Mutations in an antibody Fv modelled against a putative Ruminococcus gnavus protease

The target was a DUF2268 domain-containing putative zinc-dependent protease from Ruminococcus gnavus, or possibly one domain of it. Its site was a largely helical surface of acidic and hydrophobic side chains, bordered by loops. All structures and outcomes described here came from computation and, although plausible, were not verified by experiment.

Target sequence: MIYKWPNEYTLSHLHVALAHETNHNVRFQFIKWKNDITLGEMIVNEGLAENFATFLYGEDKAGPWVTKTDIETLNEYIKPIIRDGLNVQGLENLNAYLYGDEMAALQNYPQVGLPYCSGYACGYHLIKHYLQKTGKNIVEATLLPAKEILDATEDFWNE

Starting Fv: VH: QVQLVESGGGVVQPGRSLRLSCASSGFTLDRYFTHWVRQPPGKGLEWVAFIGTKGKLKYYSDSVKGRFTISRDNSKNTVYLQMNSLRAEDTALYYCAREPRRYIVRNSLAYWGQGTLVTVSS VL: EIVLTQSPSSLSASVQDRVTITCRASQVIGGLIAWFQQKPGKAPKLLIYAADKLQSGVPSRFRGSGSGTDFTLTISSLQPEDFATYYCQQSEYFTATFGGGTKVDIK

Structure prediction before any mutation:
């Protein structure tokens, strides 16, 4: 998803990008894609893929969509907005939640008040929280329905 | 209905301090963003400060940075503006304003109080 | 720092006139422009958000448009209750900037 647009990061880190997209490909062999996918499901998918890439290559390889977001901005700004939007459907409506308002505006999609790649940052930390809380590894988690992960991480939204 | 009520304004000398309060009803503060916006008499609106949902994320306009502190007490549904080292140019009607929650675009300050007047004069 | 320049600073109009107010940003912005109405002694009232979305309870004669640096509020048929001062506002997520205002007076 984030890697479908070539940029300076993705061109210089193709192995990390490949790992991220491989996780999606493996996951979608076990979890059926739906055209009515929700934001909650999408941030789980992207969080799993990014945690898989950092599992293989180290947390210092997390993309700028994760590393640009400080913890206060995540907890006090991004999470409240994304939590309210967890049931949003329609890829045009998800765009600003995932990529941020500037990208959405360039494509004339609805804006929701989120900075650069907020959904990817949120998803990364959601899955990291899930793995730490449950003790599961990223391979086990990649095979789980998004609902199971979201139900197990309701406390994440209150940090 | 949602209500925001500012208090704590008054007449003070330059260099003194005031603390403004913004009490709210109709929602909880813990999931809402709150701003202070001021309006000097006969002039336009000027944004002053922002506070995140838990009180750690804070931003200020350059005109007040270092002198004003925004804070919140979610148990009392109240946001505060501590104004130190007040200057004559801080004379204004001070509003608190809040963004709506539901994924209507951020920075839509849909809820406003009636304001509290601060006059800084010698 | 983004500066919003409103024009005109004031105008006079008659009931049923079409009124157009502009807001120009000093640089390209993402379309997070809001428009407010303020009557003397009252708090500002949100009319338009996200450049062109009508706030609940606001009459459909108010219309927002524009993109990039140039944004417009249009009142298609001015009513007696529309004589007020109008402000544009934009945000960069945490911060906000207001235009200088446009006073709409009865002719």
């Amino acid at each position: 998803m984030i890697y479908k647009w070539p940029n300076e990061y993705t061109l210089s880190h193709l192995h990390v990008a490949l790992a991220h997209e491989t996780n999606h490909n493996v996951r979608f062999q076990f979890i059926k894609w739906k055209n009515d996918i929700t934001l909650g499901e999408m941030i789980v998918n992207e969080g799993l893929a990014e945690n898989f890439a950092t599992f293989l290559y180290g947390e210092d390889k997390a993309g700028p969509w994760v590393t640009k977001t400080d913890i206060e901005t995540l907890n006090e700004y991004i999470k409240p907005i994304i939590r309210d939007g967890l049931n949003v459907q329609g890829l045009e409506n998800l765009n600003a939640y995932l990529y941020g308002d500037e990208m959405a505006a360039l494509q004339n999609y609805p804006q929701v008040g989120l900075p650069y790649c907020s959904g990817y940052a949120c998803g990364y930390h959601l899955i990291k929280h899930y793995l730490q809380k449950t003790g599961k590894n990223i391979v086990e988690a990649t095979l789980l329905p998004a609902k199971e992960i979201l139900d197990a991480t309701e406390d994440f939204w209150n940090e | 209905q949602v209500q925001l009520v500012e208090s704590g304004g008054g007449v003070v000398q330059p260099g003194r301090s005031l603390r403004l309060s913004c009490a709210s009803s109709g929602f909880t503060l813990d999931r809402y963003f709150t701003h202070w916006v001021r309006q000097p008499p006969g002039k336009g609106l000027e944004w002053v400060a922002f506070i995140g949902t838990k009180g750690k994320l804070k931003y200020y306009s350059d005109s007040v940075k270092g002198r004003f502190t925004i804070s919140r007490d979610n148990s009392k549904n109240t946001v505060y503006l501590q104004m130190n080292s007040l200057r004559a140019e801080d004379t204004a009607l001070y509003y608190c304003a809040r963004e709506p929650r539901r994924y209507i675009v951020r920075n839509s300050l849909a809820y406003w109080g009636q304001g509290t007047l601060v006059t800084v004069s010698s | 720092e983004i500066v919003l320049t409103q024009s005109p600073s004031s105008l006079s109009a008659s009931v049923q006139d079409r009124v157009t107010i502009t807001c120009r940003a000093s640089q390209v912005i993402g379309g997070l422009i809001a428009w407010f109405q303020q009557k003397p002694g009252k708090a500002p009232k949100l009319l338009i958000y996200a450049a062109d979305k009508l706030q609940s309870g606001v009459p459909s004669r108010f219309r927002g448009s524009g993109s990039g640096t140039d944004f417009t509020l249009t009142i298609s048929s001015l009513q007696p209750e529309d004589f007020a001062t109008y402000y544009c506002q934009q945000s960069e997520y945490f911060t906000a900037t207001f235009g200088g205002g446009t006073k709409v007076d009865i002719k």

Residues were numbered sequentially along each chain, without an antibody numbering scheme, and binder residues are marked VH or VL. In the starting model, CDR-H2 lay against target Glu76, aromatic residues from both chains met target Tyr77, and CDR-H3 reached target Asp84 and the loop around Gln111. Each step mutated the template, meaning the best design so far, and was compared with it.

Step 1 combined VH glycine 55 to serine, VH tyrosine 103 to asparagine and VL phenylalanine 94 to leucine. With these mutations, predicted binding got worse, and the template was retained. VH Ser55 lost the backbone hydrogen bond that glycine had made to target Glu76. VH Asn103 hydrogen-bonded to target Asp84 but gave up the tyrosine's packing against Asp84, Gly85 and Val88, while VL Leu94 still lay against target Thr73 and Tyr77. The pose shifted, and the losses included the salt bridge from VH Arg101 to target Asp84. Glycine may have suited the CDR-H2 turn better than serine, but no mutation could be blamed individually.

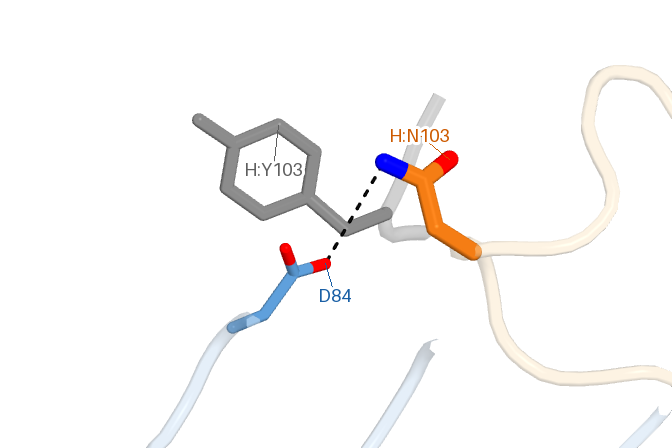
VH tyrosine 103 to asparagine beside target Asp84, with the earlier binder laid onto the new pose, the old side chain in gray, the new one in orange and the target in blue. Each close-up shows one of several predicted models, with close polar atoms joined by dashes; a bond that most other predictions lack is treated as absent in the text.

Step 2 combined VH threonine 53 to valine, VH tyrosine 103 to proline and VL glutamate 92 to lysine. For this variant, binding probably improved, according to the model, and it became the template. VH Thr53 had hydrogen-bonded to the backbone of target Glu76 and rested against Pro80. Valine, similar in size but nonpolar, packed against both and formed a main-chain to main-chain hydrogen bond with Glu76. VH Pro103 only grazed target Asp84 and Tyr97, and VL position 92 made no lasting contact before or after. A closer fit of the valine, a stiffer CDR-H3 or a more positive charge facing an acidic site could each have contributed.

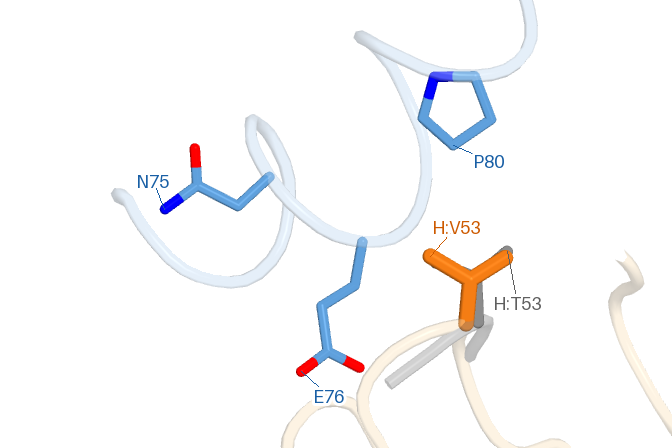
VH threonine 53 to valine, with target Asn75, Glu76 and Pro80.

Step 3 changed VL tyrosine 93 to serine. Given this mutation, the model expected essentially unaltered binding, and the template stood. Serine kept the backbone hydrogen bond and packing with target Tyr77 but lost the ring's contacts with Gly113, Leu114 and Pro115. Elsewhere, VH Lys56 gained packing against target Glu76, and VL Gly30 lost a hydrogen bond to target Gln111. The ring's contact with that loop appeared to be dispensable.

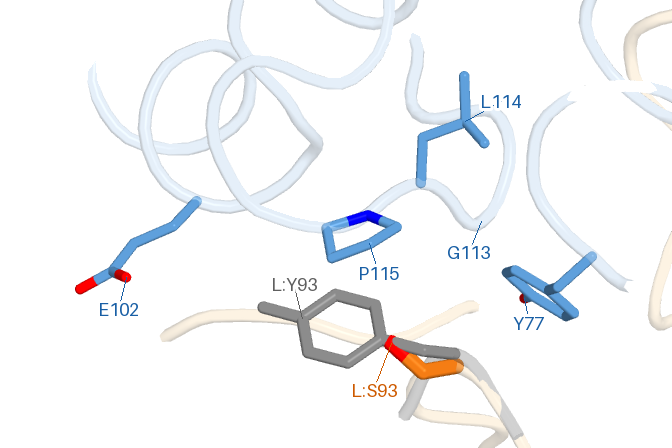
VL tyrosine 93 to serine, with target Tyr77, Glu102, Gly113, Leu114 and Pro115.

Step 4, VH phenylalanine 50 to methionine, amounted to a predicted downgrade in binding and was discarded. Phenylalanine had rested against target Tyr77, whereas methionine found no stable partner. Packing was also lost between VH Phe33 and target Ile81 and between VH Val53 and target Pro80, although both binder residues gained contact with target Glu76. The rigid aromatic ring probably supported the neighboring hydrophobic contacts in a way that a flexible chain could not.

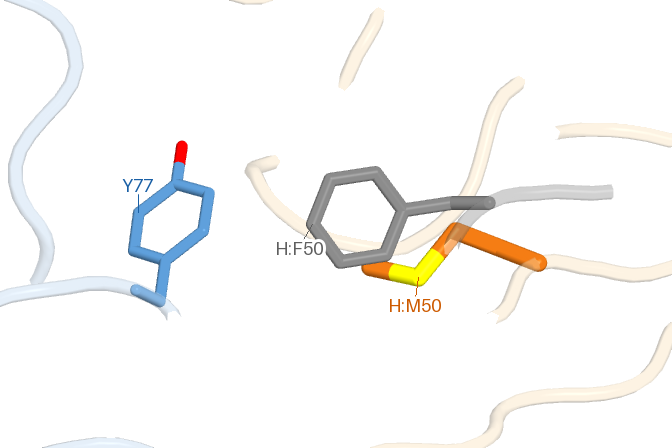
VH phenylalanine 50 to methionine, with target Tyr77.

Step 5 changed VH arginine 106 to lysine. Next to the template, the variant was predicted to bind about equally well, and it was not adopted. In the template, the arginine lay against target Ile81 and formed a salt bridge with Asp84. Lysine kept the positive charge but made neither contact and touched target Val112 instead. This suggested that the salt bridge brought little net benefit, as is common when charged groups must shed water to pair.

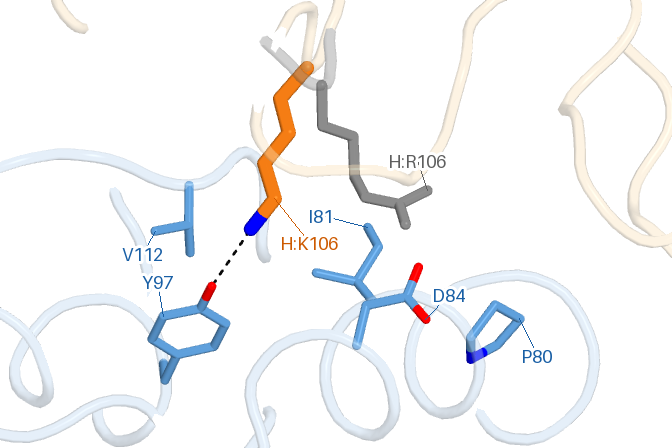
VH arginine 106 to lysine, with target Pro80, Ile81, Asp84, Tyr97 and Val112.

Step 6 changed VH glycine 52 to glutamate. For the binder carrying this mutation, the modelled association was strongly disfavored relative to the template, which was kept. Glycine had made only glancing contact with target Glu76. The variant could not be placed reliably on the target, so its contacts were unknown. Crowding and repulsion from target Glu76 were both possible causes.

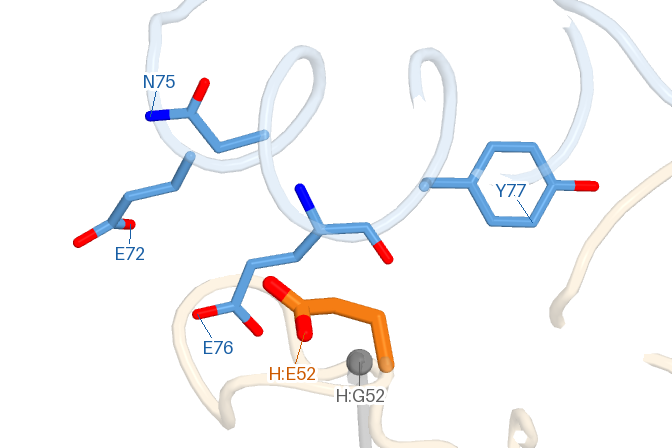
VH glycine 52 to glutamate, with the variant laid onto the earlier design's pose beside target Glu72, Asn75, Glu76 and Tyr77.

Step 7 combined VH lysine 56 to serine, VL glycine 31 to asparagine and VL tyrosine 93 to glycine. Predicted binding stayed about where it was, and the template was unchanged. VH Ser56 lost the lysine's packing against target Glu72 but added a side-chain hydrogen bond to Glu76. VL Gly93 shed all the tyrosine's packing, while VH Ile104 gained contact with target Val88 and Asn93. Backbone hydrogen bonds survived from VH Ser56, VL Asn31 and VL Gly93 to target Glu76, Gln111 and Tyr77, respectively, which may explain why such different side chains were tolerated.

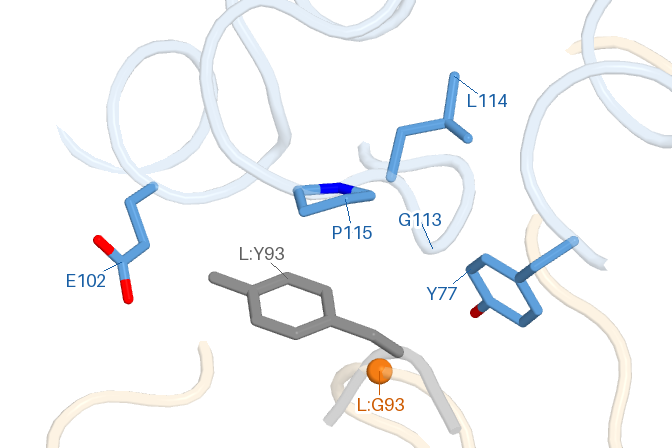
VL tyrosine 93 to glycine, with target Tyr77, Glu102, Gly113, Leu114 and Pro115.

Step 8 changed VH arginine 102 to glycine. For this variant, the model indicated that binding probably improved, and the mutation was carried forward. Arginine had no persistent contact with the target, and glycine only brushed Asp84. The adjacent VH Pro103 gained a backbone hydrogen bond to target Tyr97, while VL Gly30 lost its bond to target Gln111. The benefit was probably indirect, with the small, flexible glycine allowing CDR-H3 to settle against the surface.

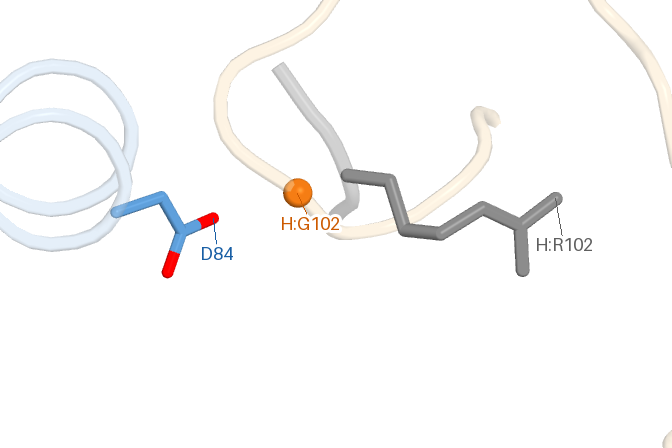
VH arginine 102 to glycine, with target Asp84.

Step 9 tested VL glycine 31 to asparagine alone. Given this mutation, the model expected much the same binding, so glycine was retained. Asparagine replaced a faint contact with target Gln111 with a backbone hydrogen bond, and no other contact changed. Hydrogen bonding to this part of the target loop seemed to count for little.

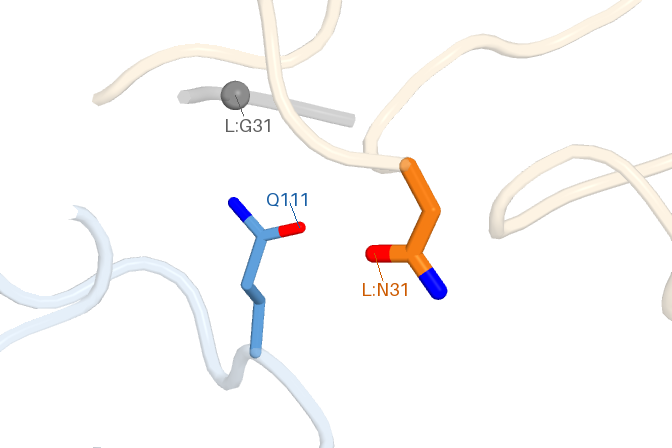
VL glycine 31 to asparagine beside target Gln111, with the earlier binder laid onto the new pose.

Step 10, VH glutamate 99 to alanine, amounted to a neutral mutation for predicted binding and was not kept. Neither side chain engaged the target consistently, although VH Arg106 exchanged contact with target Val112 for contact with Pro80. Removing a negative charge that lay outside the direct contacts thus brought no evident gain, despite the acidity of the site.

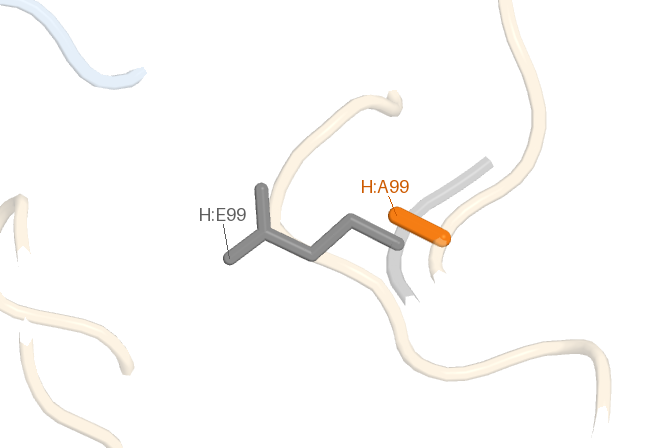
VH glutamate 99 to alanine, with no target residue near enough to be drawn.

Step 11 combined VH arginine 31 to aspartate, VH lysine 56 to serine and VL glycine 31 to asparagine. Next to the template, this variant was computed to bind about as well, and it was set aside. VH Arg31 had lain against the similarly charged target Arg83. Aspartate removed that pairing but only skimmed Pro80 and Arg83, forming no salt bridge. VH Ser56 hydrogen-bonded to target Glu72 and Glu76 in place of the lysine's packing against Glu72, and VL Asn31 again bonded to target Gln111. The added polar contacts may merely have offset the lost packing.

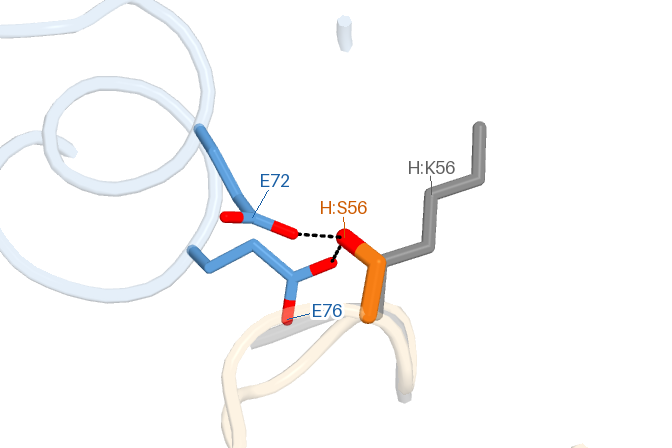
VH lysine 56 to serine, with target Glu72 and Glu76.

Step 12 combined VH phenylalanine 33 to methionine, VH leucine 57 to glycine and VL glycine 31 to isoleucine. For the binder carrying them, the predicted association was heavily disfavored relative to the template, and none was kept. VH Met33 preserved the contacts with target Tyr77 and Ile81, and VL Ile31 gained packing and a backbone hydrogen bond with target Gln111. VH Gly57, however, lost the leucine's packing across target Glu72, Thr73 and Glu76, along with its backbone bond to Glu76. Loss of the leucine was the likeliest cause, although it was not tested alone.

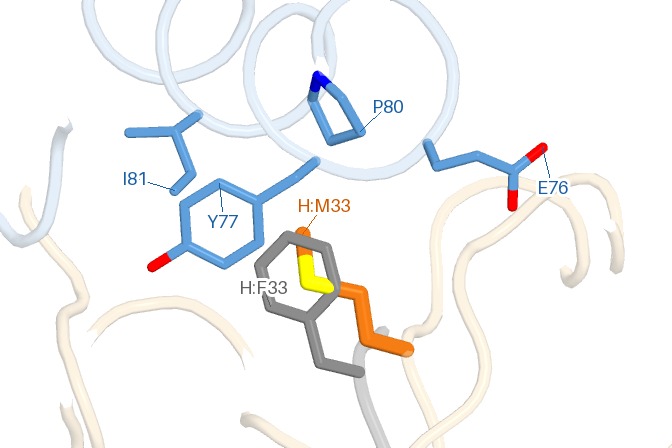
VH phenylalanine 33 to methionine, with target Glu76, Tyr77, Pro80 and Ile81.

Step 13 changed VH glycine 52 to histidine. Predicted binding got far worse, and the template was retained. Glycine had sat lightly against target Glu76, whereas the variant yielded no dependable pose. Because acidic glutamate and largely neutral histidine had the same effect, charge alone was an unlikely explanation. The position more probably lacked room for a large side chain or required a backbone shape that favors glycine.

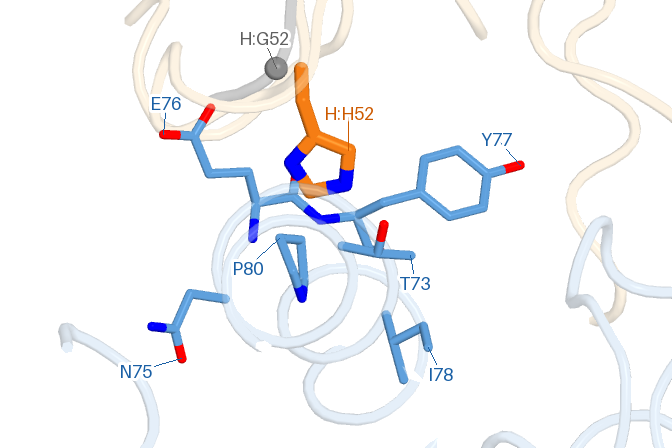
VH glycine 52 to histidine, with the variant laid onto the earlier design's pose beside target Thr73, Asn75, Glu76, Tyr77, Ile78 and Pro80.

Step 14 changed VH arginine 106 to threonine. For this variant, modelled binding probably improved, and it became the template. Arginine had contacted target Ile81 and Val112, whereas threonine scarcely reached Gln111 and Val112. VH Ile104 gained packing against target Val88 and Asn93, and VH Val53 gained a backbone hydrogen bond to target Glu76, although VH Pro103 lost its bond to target Tyr97. Since lysine had been neutral in an earlier template, replacing a long, charged side chain with a short, uncharged one may have helped the rest of the loop to fit.

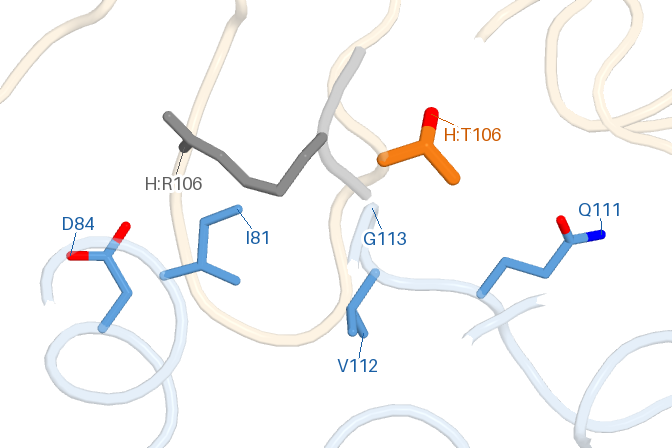
VH arginine 106 to threonine, with target Ile81, Asp84, Gln111, Val112 and Gly113.

Step 15 changed VH arginine 31 to lysine. Given this mutation, the model expected largely unaltered binding, and arginine stayed. Lysine avoided the close approach to positively charged target Arg83 but made no lasting contact of its own, and VH Val53 lost a backbone hydrogen bond to target Glu76. Any relief of repulsion was apparently small or offset.

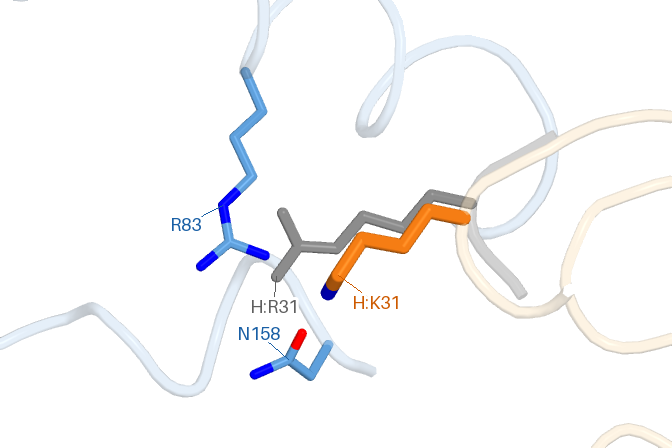
VH arginine 31 to lysine, with target Arg83 and Asn158.

The best design came from step 14. It carried VH threonine 53 to valine, VH arginine 102 to glycine, VH tyrosine 103 to proline, VH arginine 106 to threonine and VL glutamate 92 to lysine. It was predicted to bind far better than the starting Fv, and its interface was modelled with confidence.

Final Fv: VH: QVQLVESGGGVVQPGRSLRLSCASSGFTLDRYFTHWVRQPPGKGLEWVAFIGVKGKLKYYSDSVKGRFTISRDNSKNTVYLQMNSLRAEDTALYYCAREPRGPIVTNSLAYWGQGTLVTVSS VL: EIVLTQSPSSLSASVQDRVTITCRASQVIGGLIAWFQQKPGKAPKLLIYAADKLQSGVPSRFRGSGSGTDFTLTISSLQPEDFATYYCQQSKYFTATFGGGTKVDIK

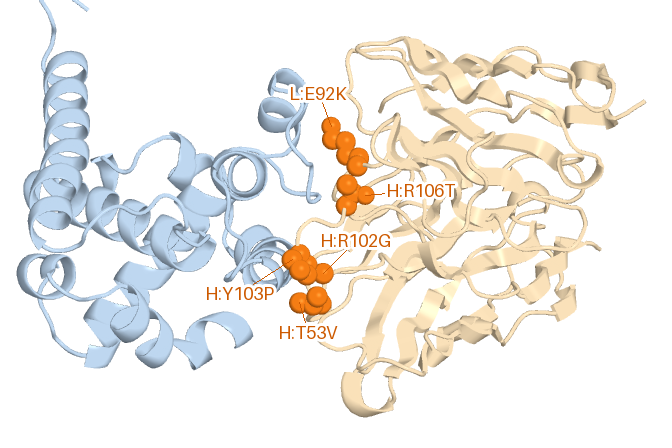
The whole final complex, with the target in pale blue, the binder in pale orange and the side chains that differ from the start as orange spheres.

Overall, the predictions favored a binder that held target Glu76 through the backbone of VH residues 53 to 57, with glycine at VH 52 and probably 55, and nonpolar valine and leucine at VH 53 and 57. They favored an aromatic ring at VH 50 against target Tyr77, which VH Phe33, VH Asn107, VL Tyr93 and VL Phe94 also contacted. In CDR-H3, the preferred design had compact residues at VH 102, 103 and 106, while positively charged VH Arg101 paired with target Asp84 and hydrophobic VH Ile104 lay against target Val88, Asn93, Tyr97 and Pro110. The substitutions tried at VH 31, 56 and 99 and VL 93, like asparagine at VL 31, made little apparent difference, even when they added hydrogen bonds. The predictions argued against large side chains at VH 52, loss of the ring at VH 50 and, less certainly, removal of the leucine at VH 57.